# Tuning a nanobody against a Nostoc TOBE domain

The target is a TOBE domain-containing protein from Nostoc, possibly just one domain of it. Its binding site is mostly strands and loops, mixing aromatic, aliphatic and charged side chains.

Target sequence: MNFISVTVSAVNDSGATVRLPGDATVMIPVKPKTLSVWDRATLGIRPKHLRLDRNNPSVNGEVLVVERLGKETYLYIKIAGGETIVVQTDGDNPARIHDYVPIYINGELCHLFDQKGEVIPKLMVIT

Starting nanobody: QVQLVESGGGLVQAGGSLRLACIASGRTLINYAVAWFRQAPGKEREFVAAIQVKFGLTYYGESVKGRFTISRDNAKNTVYLQMNRLKPEDTAVYFCAALRSRGMPGDIPALYDFWGQGTQVTVSS

This is the structural model for those sequences.
Amino acid sequence: MNFISVTVSAVNDSGATVRLPGDATVMIPVKPKTLSVWDRATLGIRPKHLRLDRNNPSVNGEVLVVERLGKETYLYIKIAGGETIVVQTDGDNPARIHDYVPIYINGELCHLFDQKGEVIPKLMVIT
Amino acid sequence: QVQLVESGGGLVQAGGSLRLACIASGRTLINYAVAWFRQAPGKEREFVAAIQVKFGLTYYGESVKGRFTISRDNAKNTVYLQMNRLKPEDTAVYFCAALRSRGMPGDIPALYDFWGQGTQVTVSS
Repeated sequence: MNFISVTVSAVNDSGATVRLPGDATVMIPVKPKTLSVWDRATLGIRPKHLRLDRNNPSVNGEVLVVERLGKETYLYIKIAGGETIVVQTDGDNPARIHDYVPIYINGELCHLFDQKGEVIPKLMVIT
Repeated sequence: QVQLVESGGGLVQAGGSLRLACIASGRTLINYAVAWFRQAPGKEREFVAAIQVKFGLTYYGESVKGRFTISRDNAKNTVYLQMNRLKPEDTAVYFCAALRSRGMPGDIPALYDFWGQGTQVTVSS
């Protein structure tokens, strides 16, 4: 799991929008009831749910380490603010150390943690 | 499963240096993220620095950037915090914490599974 320090920038019936280091935003479909604008929080996302995406980047970062395991490759990427995130890619991904790569963060695959480290429940559709 | 013991705390004059050690037993730290936190009396626990042990990737709190250095010695199963140019504001109990992860949980204490008991650092003016 990656953990990224964020701040709440908006709250509505669809969830919370959070601001990442470097000022990118991600909307996370969480129950908004316990959140306020300017709250500090943590965004969680698994390495396998991140992807490199030139068309819809959420953040950009520098590849610091490439861990090749045959079937899969882990990229360790420094983002704005100095935090490192881990992206799982195909084993033959051509990324190299010092590459600057665009990363897509799908808010539907994110988790949001409050300052106590407790997960904020995702929105559930009642049908 | 992993036990953490801090050492190297003490009393030091402002402008001085100390080196803290986080010594692990039970398991090797190679697959762990390790962080230092500190807590001054009456204040919330504050993030200091973290290291992803396997590859030595580091992250620092803004108040300590350029003064503190986190490092590891895998042969001794130990993570160090070198604290230089100490200020009275650095006075706190320093804790090491660990989580088995490729990622680092950043500045949220509750996301770390294993904790040392802490070591006191006092910086006098």

Numbering is sequential along each chain, not by an antibody scheme. The nanobody touches the target through CDR2 (the edited positions in the fifties) and CDR3 (those from 99 onward). Every structure and outcome here is computed rather than measured. Each mutant is built on, and compared with, the best design so far, the incumbent.

## Leu57Phe/Gly103Ile

Problem: What happens when both loops gain bulk?

Solution: Predicted binding is much weaker. Leu57 lies against the target's Leu64, Val65 and Tyr76, while Gly103 grazes its Met1 and Val86. The mutant has no reliable pose, perhaps because one larger side chain does not fit.

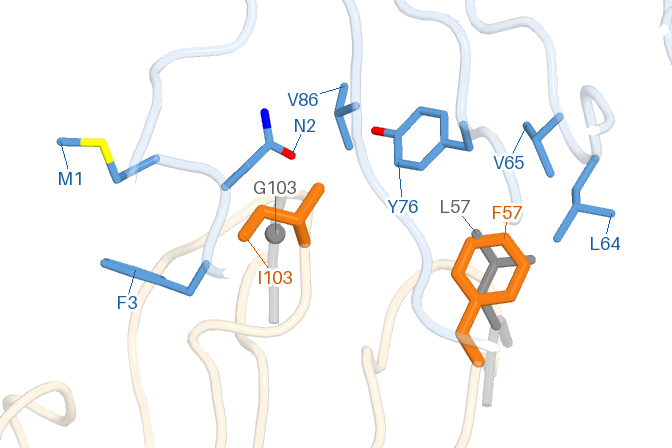
Leu57Phe/Gly103Ile near target Met1, Val65, Tyr76 and Val86, with old side chains gray, new ones orange and target residues blue. In every panel, a dashed line is a polar contact in that particular model; the description keeps to bonds found in a majority of the models.

## Tyr59Leu/Arg102Gly/Ala110Val

Problem: Can nonpolar residues serve at these positions?

Solution: The mutant underperforms badly in silico and docks differently. Arg102's salt bridge to target Glu67 and packing on Tyr74, Tyr76 and Val86 give way to backbone bonds with Phe3 and Thr84. Leu59 loses Tyr59's hold on target Gly82 and Glu83, and Val110 barely makes contact.

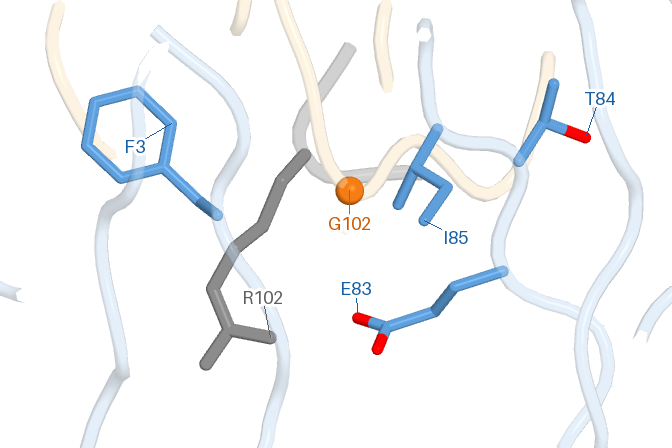
Arg102Gly near target Phe3 and Thr84, with the old binder laid onto the new pose.

## Tyr59Gln/Arg102Met

Problem: Will long, neutral side chains do?

Solution: The modelled interaction gets far weaker, with no dependable pose. Methionine approaches arginine's length but cannot form a salt bridge with target Glu67, and glutamine lacks tyrosine's ring.

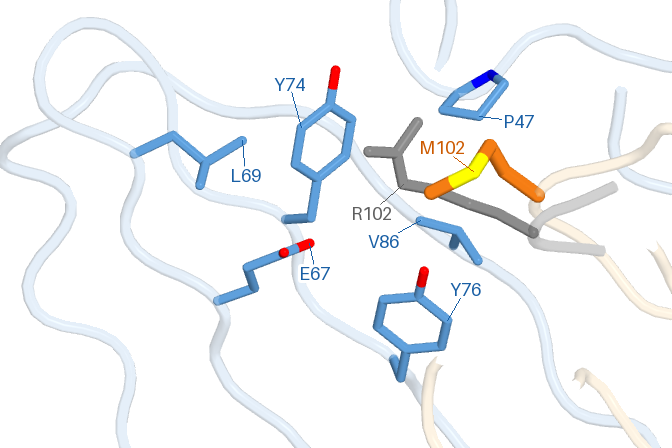
Arg102Met beside target Glu67, Tyr74 and Tyr76.

## Tyr59Phe/Gly103Asp

Problem: What about removing a hydroxyl and adding an acid?

Solution: The pair is predicted to weaken binding greatly. Asp103 bonds to the backbone of target Met1 and meets Pro47 and Val86, possibly an awkward, nonpolar setting for a charge. Phe59 keeps only target Glu83, and binder Leu111 leaves target Phe113.

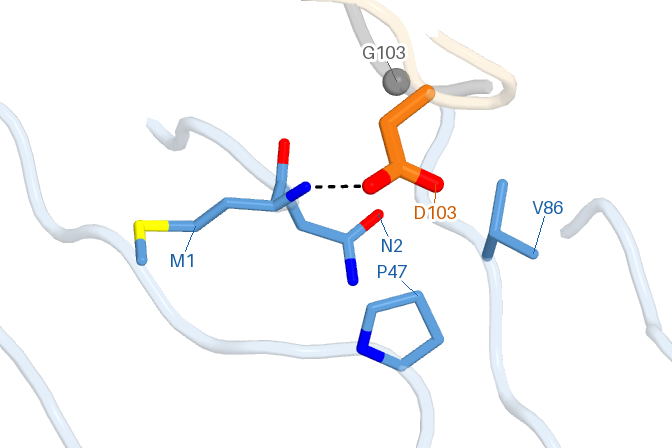
Gly103Asp among target Met1, Pro47 and Val86.

## Lys54Arg/Leu57Tyr/Tyr59Thr

Problem: How does CDR2 take three swaps?

Solution: Predicted binding is far weaker, and no trustworthy pose emerges. Arginine keeps the charge with which Lys54 pairs with target Glu67, so the added ring at 57 or the missing ring at 59 seems the likelier cause.

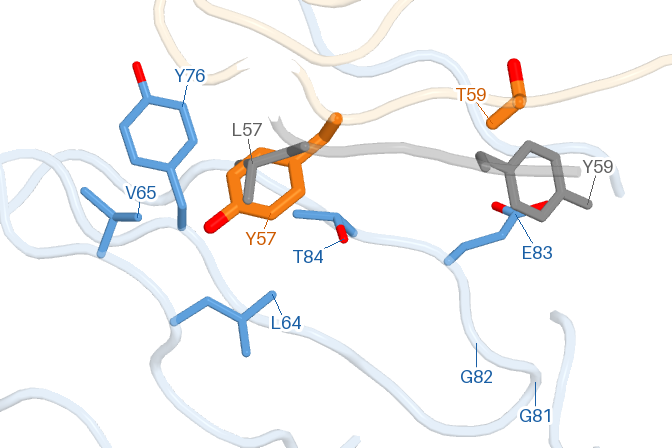
Leu57Tyr and Tyr59Thr near target Val65, Tyr76 and Glu83.

## Phe55Tyr/Ala110Tyr

Problem: What do two tyrosines bring?

Solution: The mutant underperforms in silico. Tyr55 retains Phe55's packing on target Val65, Glu67 and Tyr76 and adds a hydrogen bond to Glu67. Tyr110 bonds to target Thr42 and rests on Lys116 and Gly117, but binder Leu111 loses target Phe113. More hydrogen bonds need not mean a better design.

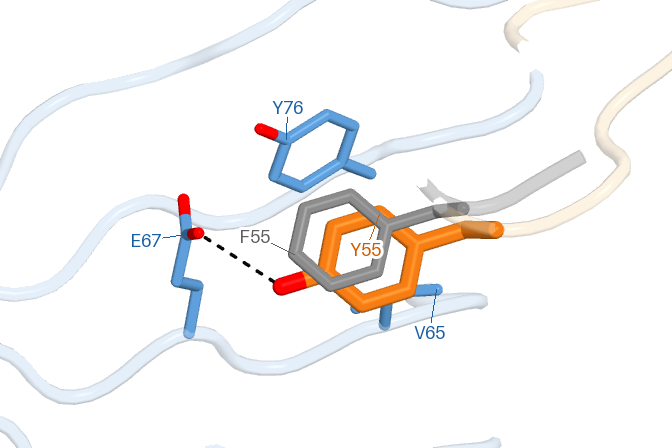
Phe55Tyr against target Val65, Glu67 and Tyr76.

## Leu57Ile/Ile108Phe

Problem: Does reshaping two hydrophobic residues matter?

Solution: Predicted binding is stronger, and this mutant becomes the incumbent. Ile57 trades target Leu64 for Thr84. Where Ile108 meets only target Thr42, Phe108 also covers Ala41 and Gln115. Binder Leu99 and Leu111 gain target Phe3 and Thr42, respectively, so broader packing plausibly helps.

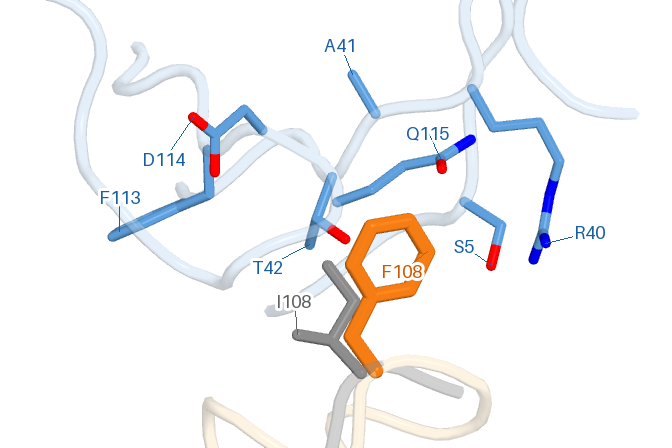
Ile108Phe near target Ala41, Thr42 and Gln115.

## Leu99Tyr/Asp107Arg

Problem: How do a ring and a charge reversal fare in CDR3?

Solution: They are predicted to weaken binding sharply. In a different pose, Tyr99 sits on target Thr84 instead of Phe3, and Arg107 pairs with Glu67, where Asp107 only brushed Ser5. The new charge may draw the loop out of place.

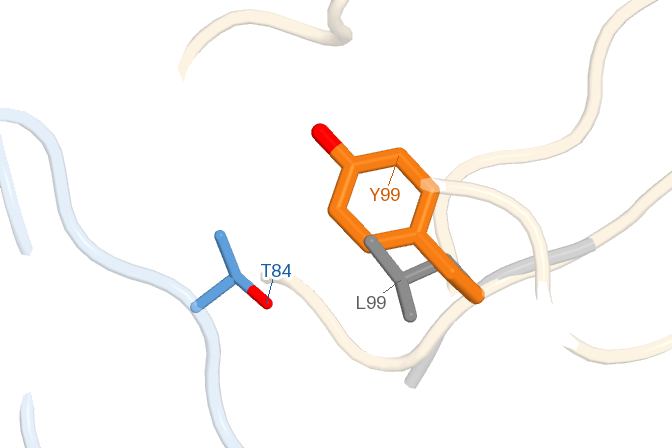
Leu99Tyr beside target Thr84, with the old binder laid onto the new pose.

## Gln52Ile/Leu99Asp/Met104Ser

Problem: What if CDR2 becomes greasier and CDR3 more polar?

Solution: The mutant outperforms in silico and takes over as incumbent. Gln52 and Met104 hardly touch the target, whereas Ile52 packs on its Tyr76 and Ser104 hydrogen-bonds to Asn2 and the Phe3 backbone. Asp99 lets go of Phe3. The pose shifts, letting binder Tyr59 and Arg102 bond to the backbones of target Thr84 and Met1, respectively. Serine's small size may allow this approach.

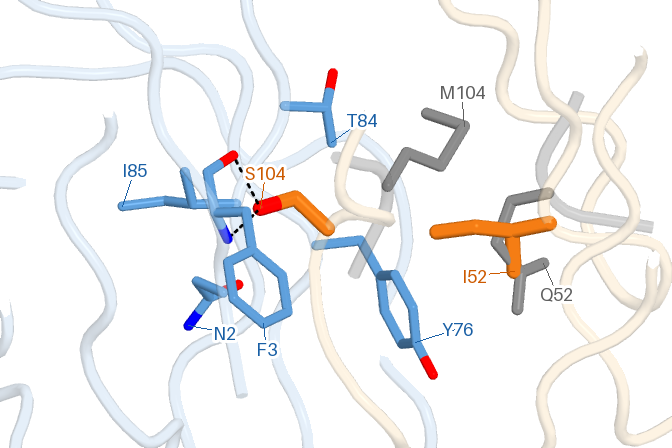
Met104Ser and Gln52Ile near target Asn2, Phe3 and Tyr76.

## Ile57Tyr/Ser101Phe/Phe108Gly

Problem: Can the aromatic rings be redistributed?

Solution: The modelled interaction gets much weaker, and the pose is uncertain. Glycine cannot replace Phe108 across target Thr42, Phe113 and Gly117. Tyrosine may crowd Ile57's spot by target Tyr76 and Thr84, while Phe101 enlarges a residue that only skims target Met1.

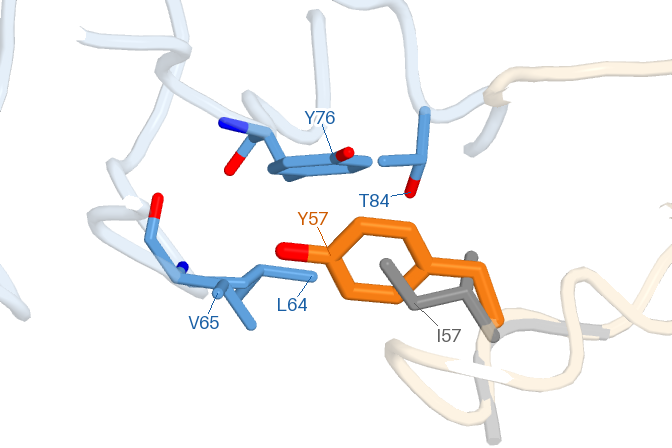
Ile57Tyr near target Tyr76 and Thr84, with the mutant laid onto the earlier pose.

## Ser104Phe/Phe108Asp

Problem: What if phenylalanine moves along CDR3 and an acid takes its place?

Solution: Predicted binding is drastically weaker, without a convincing pose. Phe104 lacks serine's hydroxyl for bonding at the target's N-terminus, and Asp108 would bring charge toward target Phe113.

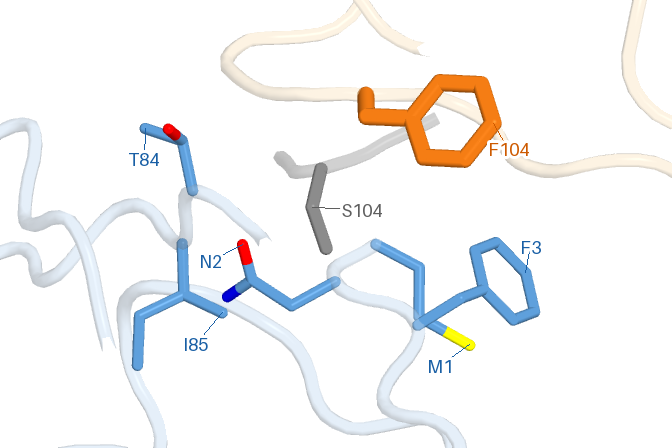
Ser104Phe near target Asn2 and Phe3.

## Tyr59Asp/Phe108Met

Problem: Can an acid and a flexible chain replace two rings?

Solution: This mutant heavily underperforms in silico. Met108 keeps Phe108's partners, but Asp59 loses the bond to target Thr84, and binder Ser104 loses a backbone bond to target Phe3. Repulsion between Asp59 and target Glu83 may contribute.

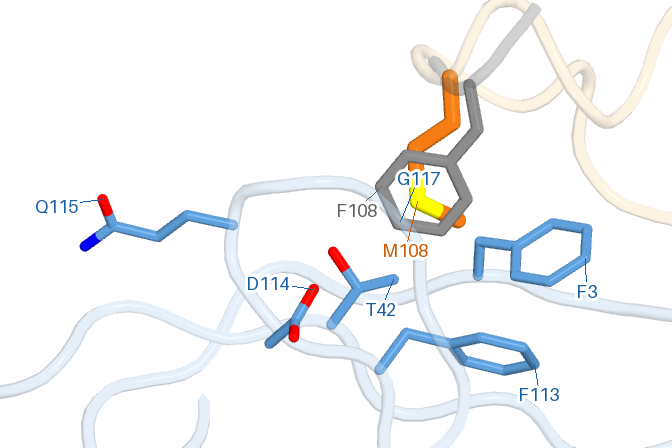
Phe108Met by target Thr42, Phe113 and Gly117.

## Phe55Met/Arg102Ser

Problem: What follows from slimming one residue in each loop?

Solution: The swaps are predicted to weaken binding severely. Met55 preserves Phe55's contacts. Ser102 keeps the backbone bond to target Met1 but loses Glu67 and Tyr74, a likely cost. Binder Phe108 also slips off target Phe113 and Gly117.

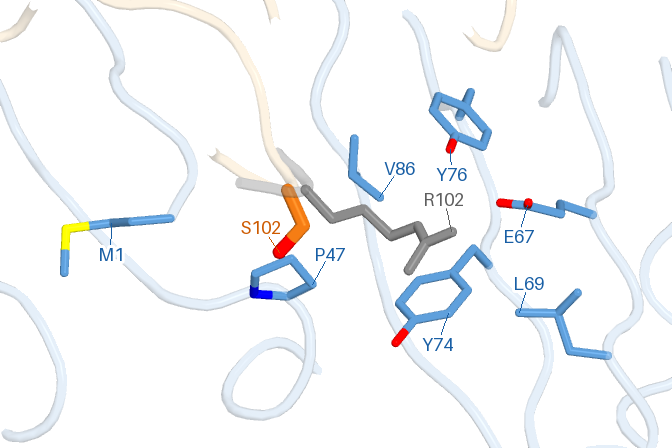
Arg102Ser near target Met1, Glu67 and Tyr74.

## Arg102Phe/Ser104Tyr

Problem: How does a more aromatic CDR3 behave?

Solution: Predicted binding is far weaker, with no credible pose. Phe102 cannot balance the charge of target Glu67, and Tyr104 may be too large to nestle against target Asn2 and Phe3.

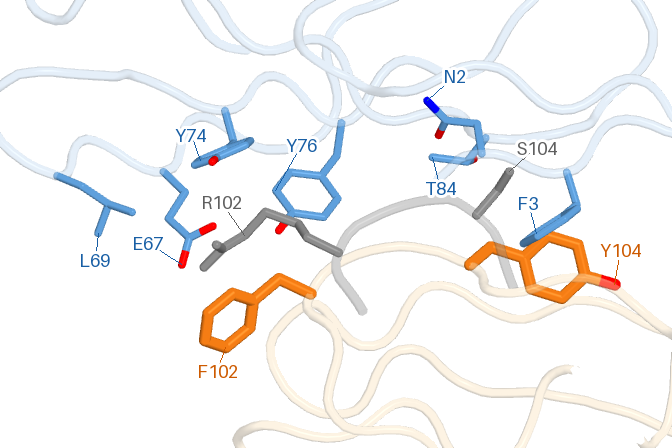
Arg102Phe/Ser104Tyr near target Phe3, Glu67 and Tyr74, with the mutant laid onto the earlier pose.

## Asp107Pro/Ala110Glu

Problem: What do a proline and a relocated negative charge do?

Solution: The modelled interaction gets stronger, making this the new incumbent. Asp107 barely reaches target Thr42, whereas Pro107 packs on target Phe3 and may stiffen the loop. Binder Ser104 gives up one backbone bond to Phe3. Position 110 has no stable contact before or after, so contacts cannot explain any effect there.

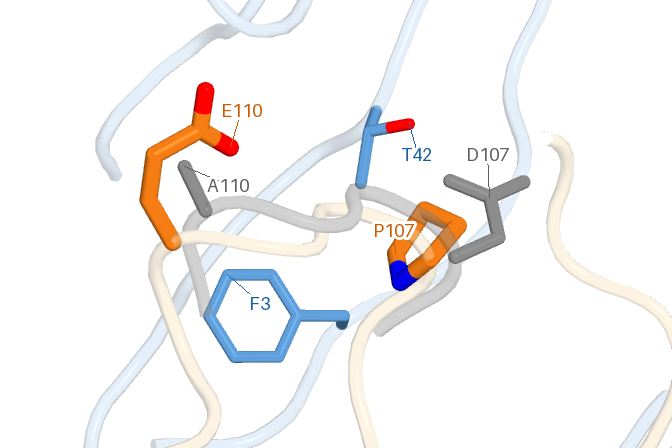
Asp107Pro/Ala110Glu with target Phe3 and Thr42.

## Tyr59Thr/Phe108Asn

Problem: Will small polar residues stand in for rings?

Solution: In silico, the mutant underperforms by a wide margin. Thr59 loses target Thr84 and scarcely touches Glu83, Asn108 retains only target Gly117, and binder Pro107 leaves target Phe3. Both replacements appear too short.

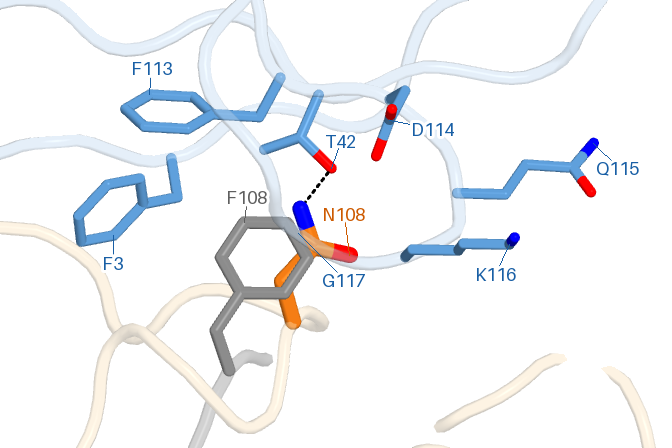
Phe108Asn near target Thr42, Phe113 and Gly117.

## Tyr59Lys/Ser104Ile

Problem: How about a lysine and a branched hydrophobe?

Solution: Predicted binding is much weaker. Lys59 abandons target Glu83 and Thr84 for the Phe3 backbone. Ile104 adds packing on target Thr84, Ile85 and Val86 but loses serine's bond to Phe3. The extra packing apparently cannot compensate.

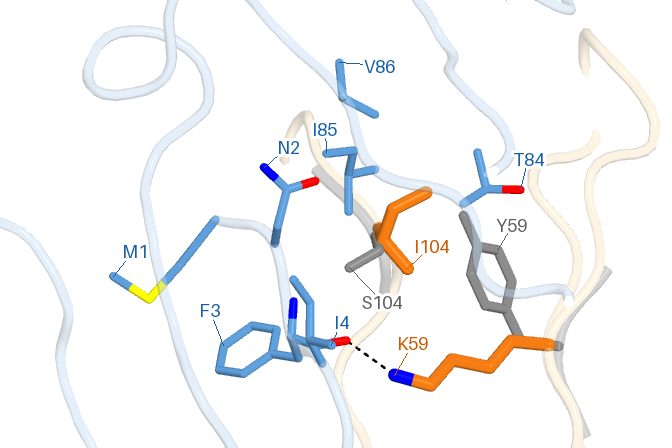
Ser104Ile and Tyr59Lys near target Phe3, Thr84 and Val86.

## Phe55Tyr/Arg102Lys

Problem: What do two conservative swaps change?

Solution: Predicted binding is about the same, and the incumbent stays. Lys102 reproduces arginine's contacts, including the salt bridge to target Glu67, and Tyr55 again bonds to Glu67. This suggests that position 102 needs positive charge more than arginine itself, and that Ala110Tyr may explain the earlier loss with Tyr55.

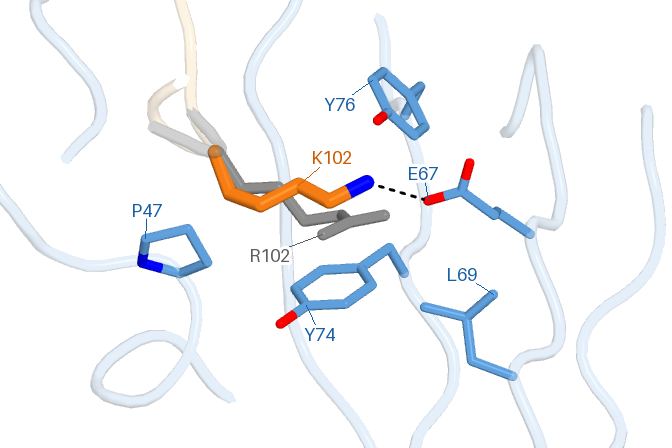
Arg102Lys beside target Glu67 and Tyr74.

## What this target wants

The best design carries Gln52Ile/Leu57Ile/Leu99Asp/Met104Ser/Asp107Pro/Ile108Phe/Ala110Glu. Its modelled interface is confident, and it far outperforms the start in silico.

Final nanobody: QVQLVESGGGLVQAGGSLRLACIASGRTLINYAVAWFRQAPGKEREFVAAIIVKFGITYYGESVKGRFTISRDNAKNTVYLQMNRLKPEDTAVYFCAADRSRGSPGPFPELYDFWGQGTQVTVSS

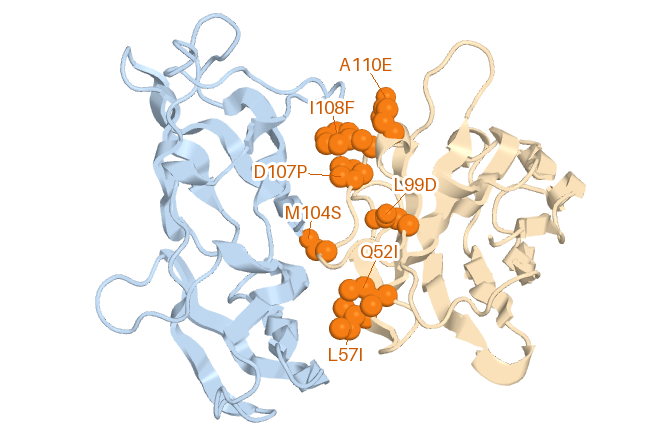
The final complex, with the target pale blue, the binder pale orange and side chains that differ from the start as orange spheres.

Because the swaps come in groups, each position's role is an inference. The predictions favor positive charges at binder positions 54 and 102, both paired with target Glu67. Around target Tyr76, they favor an aromatic ring at 55 and isoleucines at 52 and 57, with Tyr59 reaching target Glu83 and Thr84. In CDR3, they favor a small hydrogen-bonding serine at 104 against target Asn2 and Phe3, Pro107 and Leu111 on Phe3, and Phe108 across target Thr42, Phe113 and Gly117.

They disfavor designs that neutralize 102, replace Tyr59, put a ring at 57, enlarge Gly103 or Ser104, or make 108 small or polar.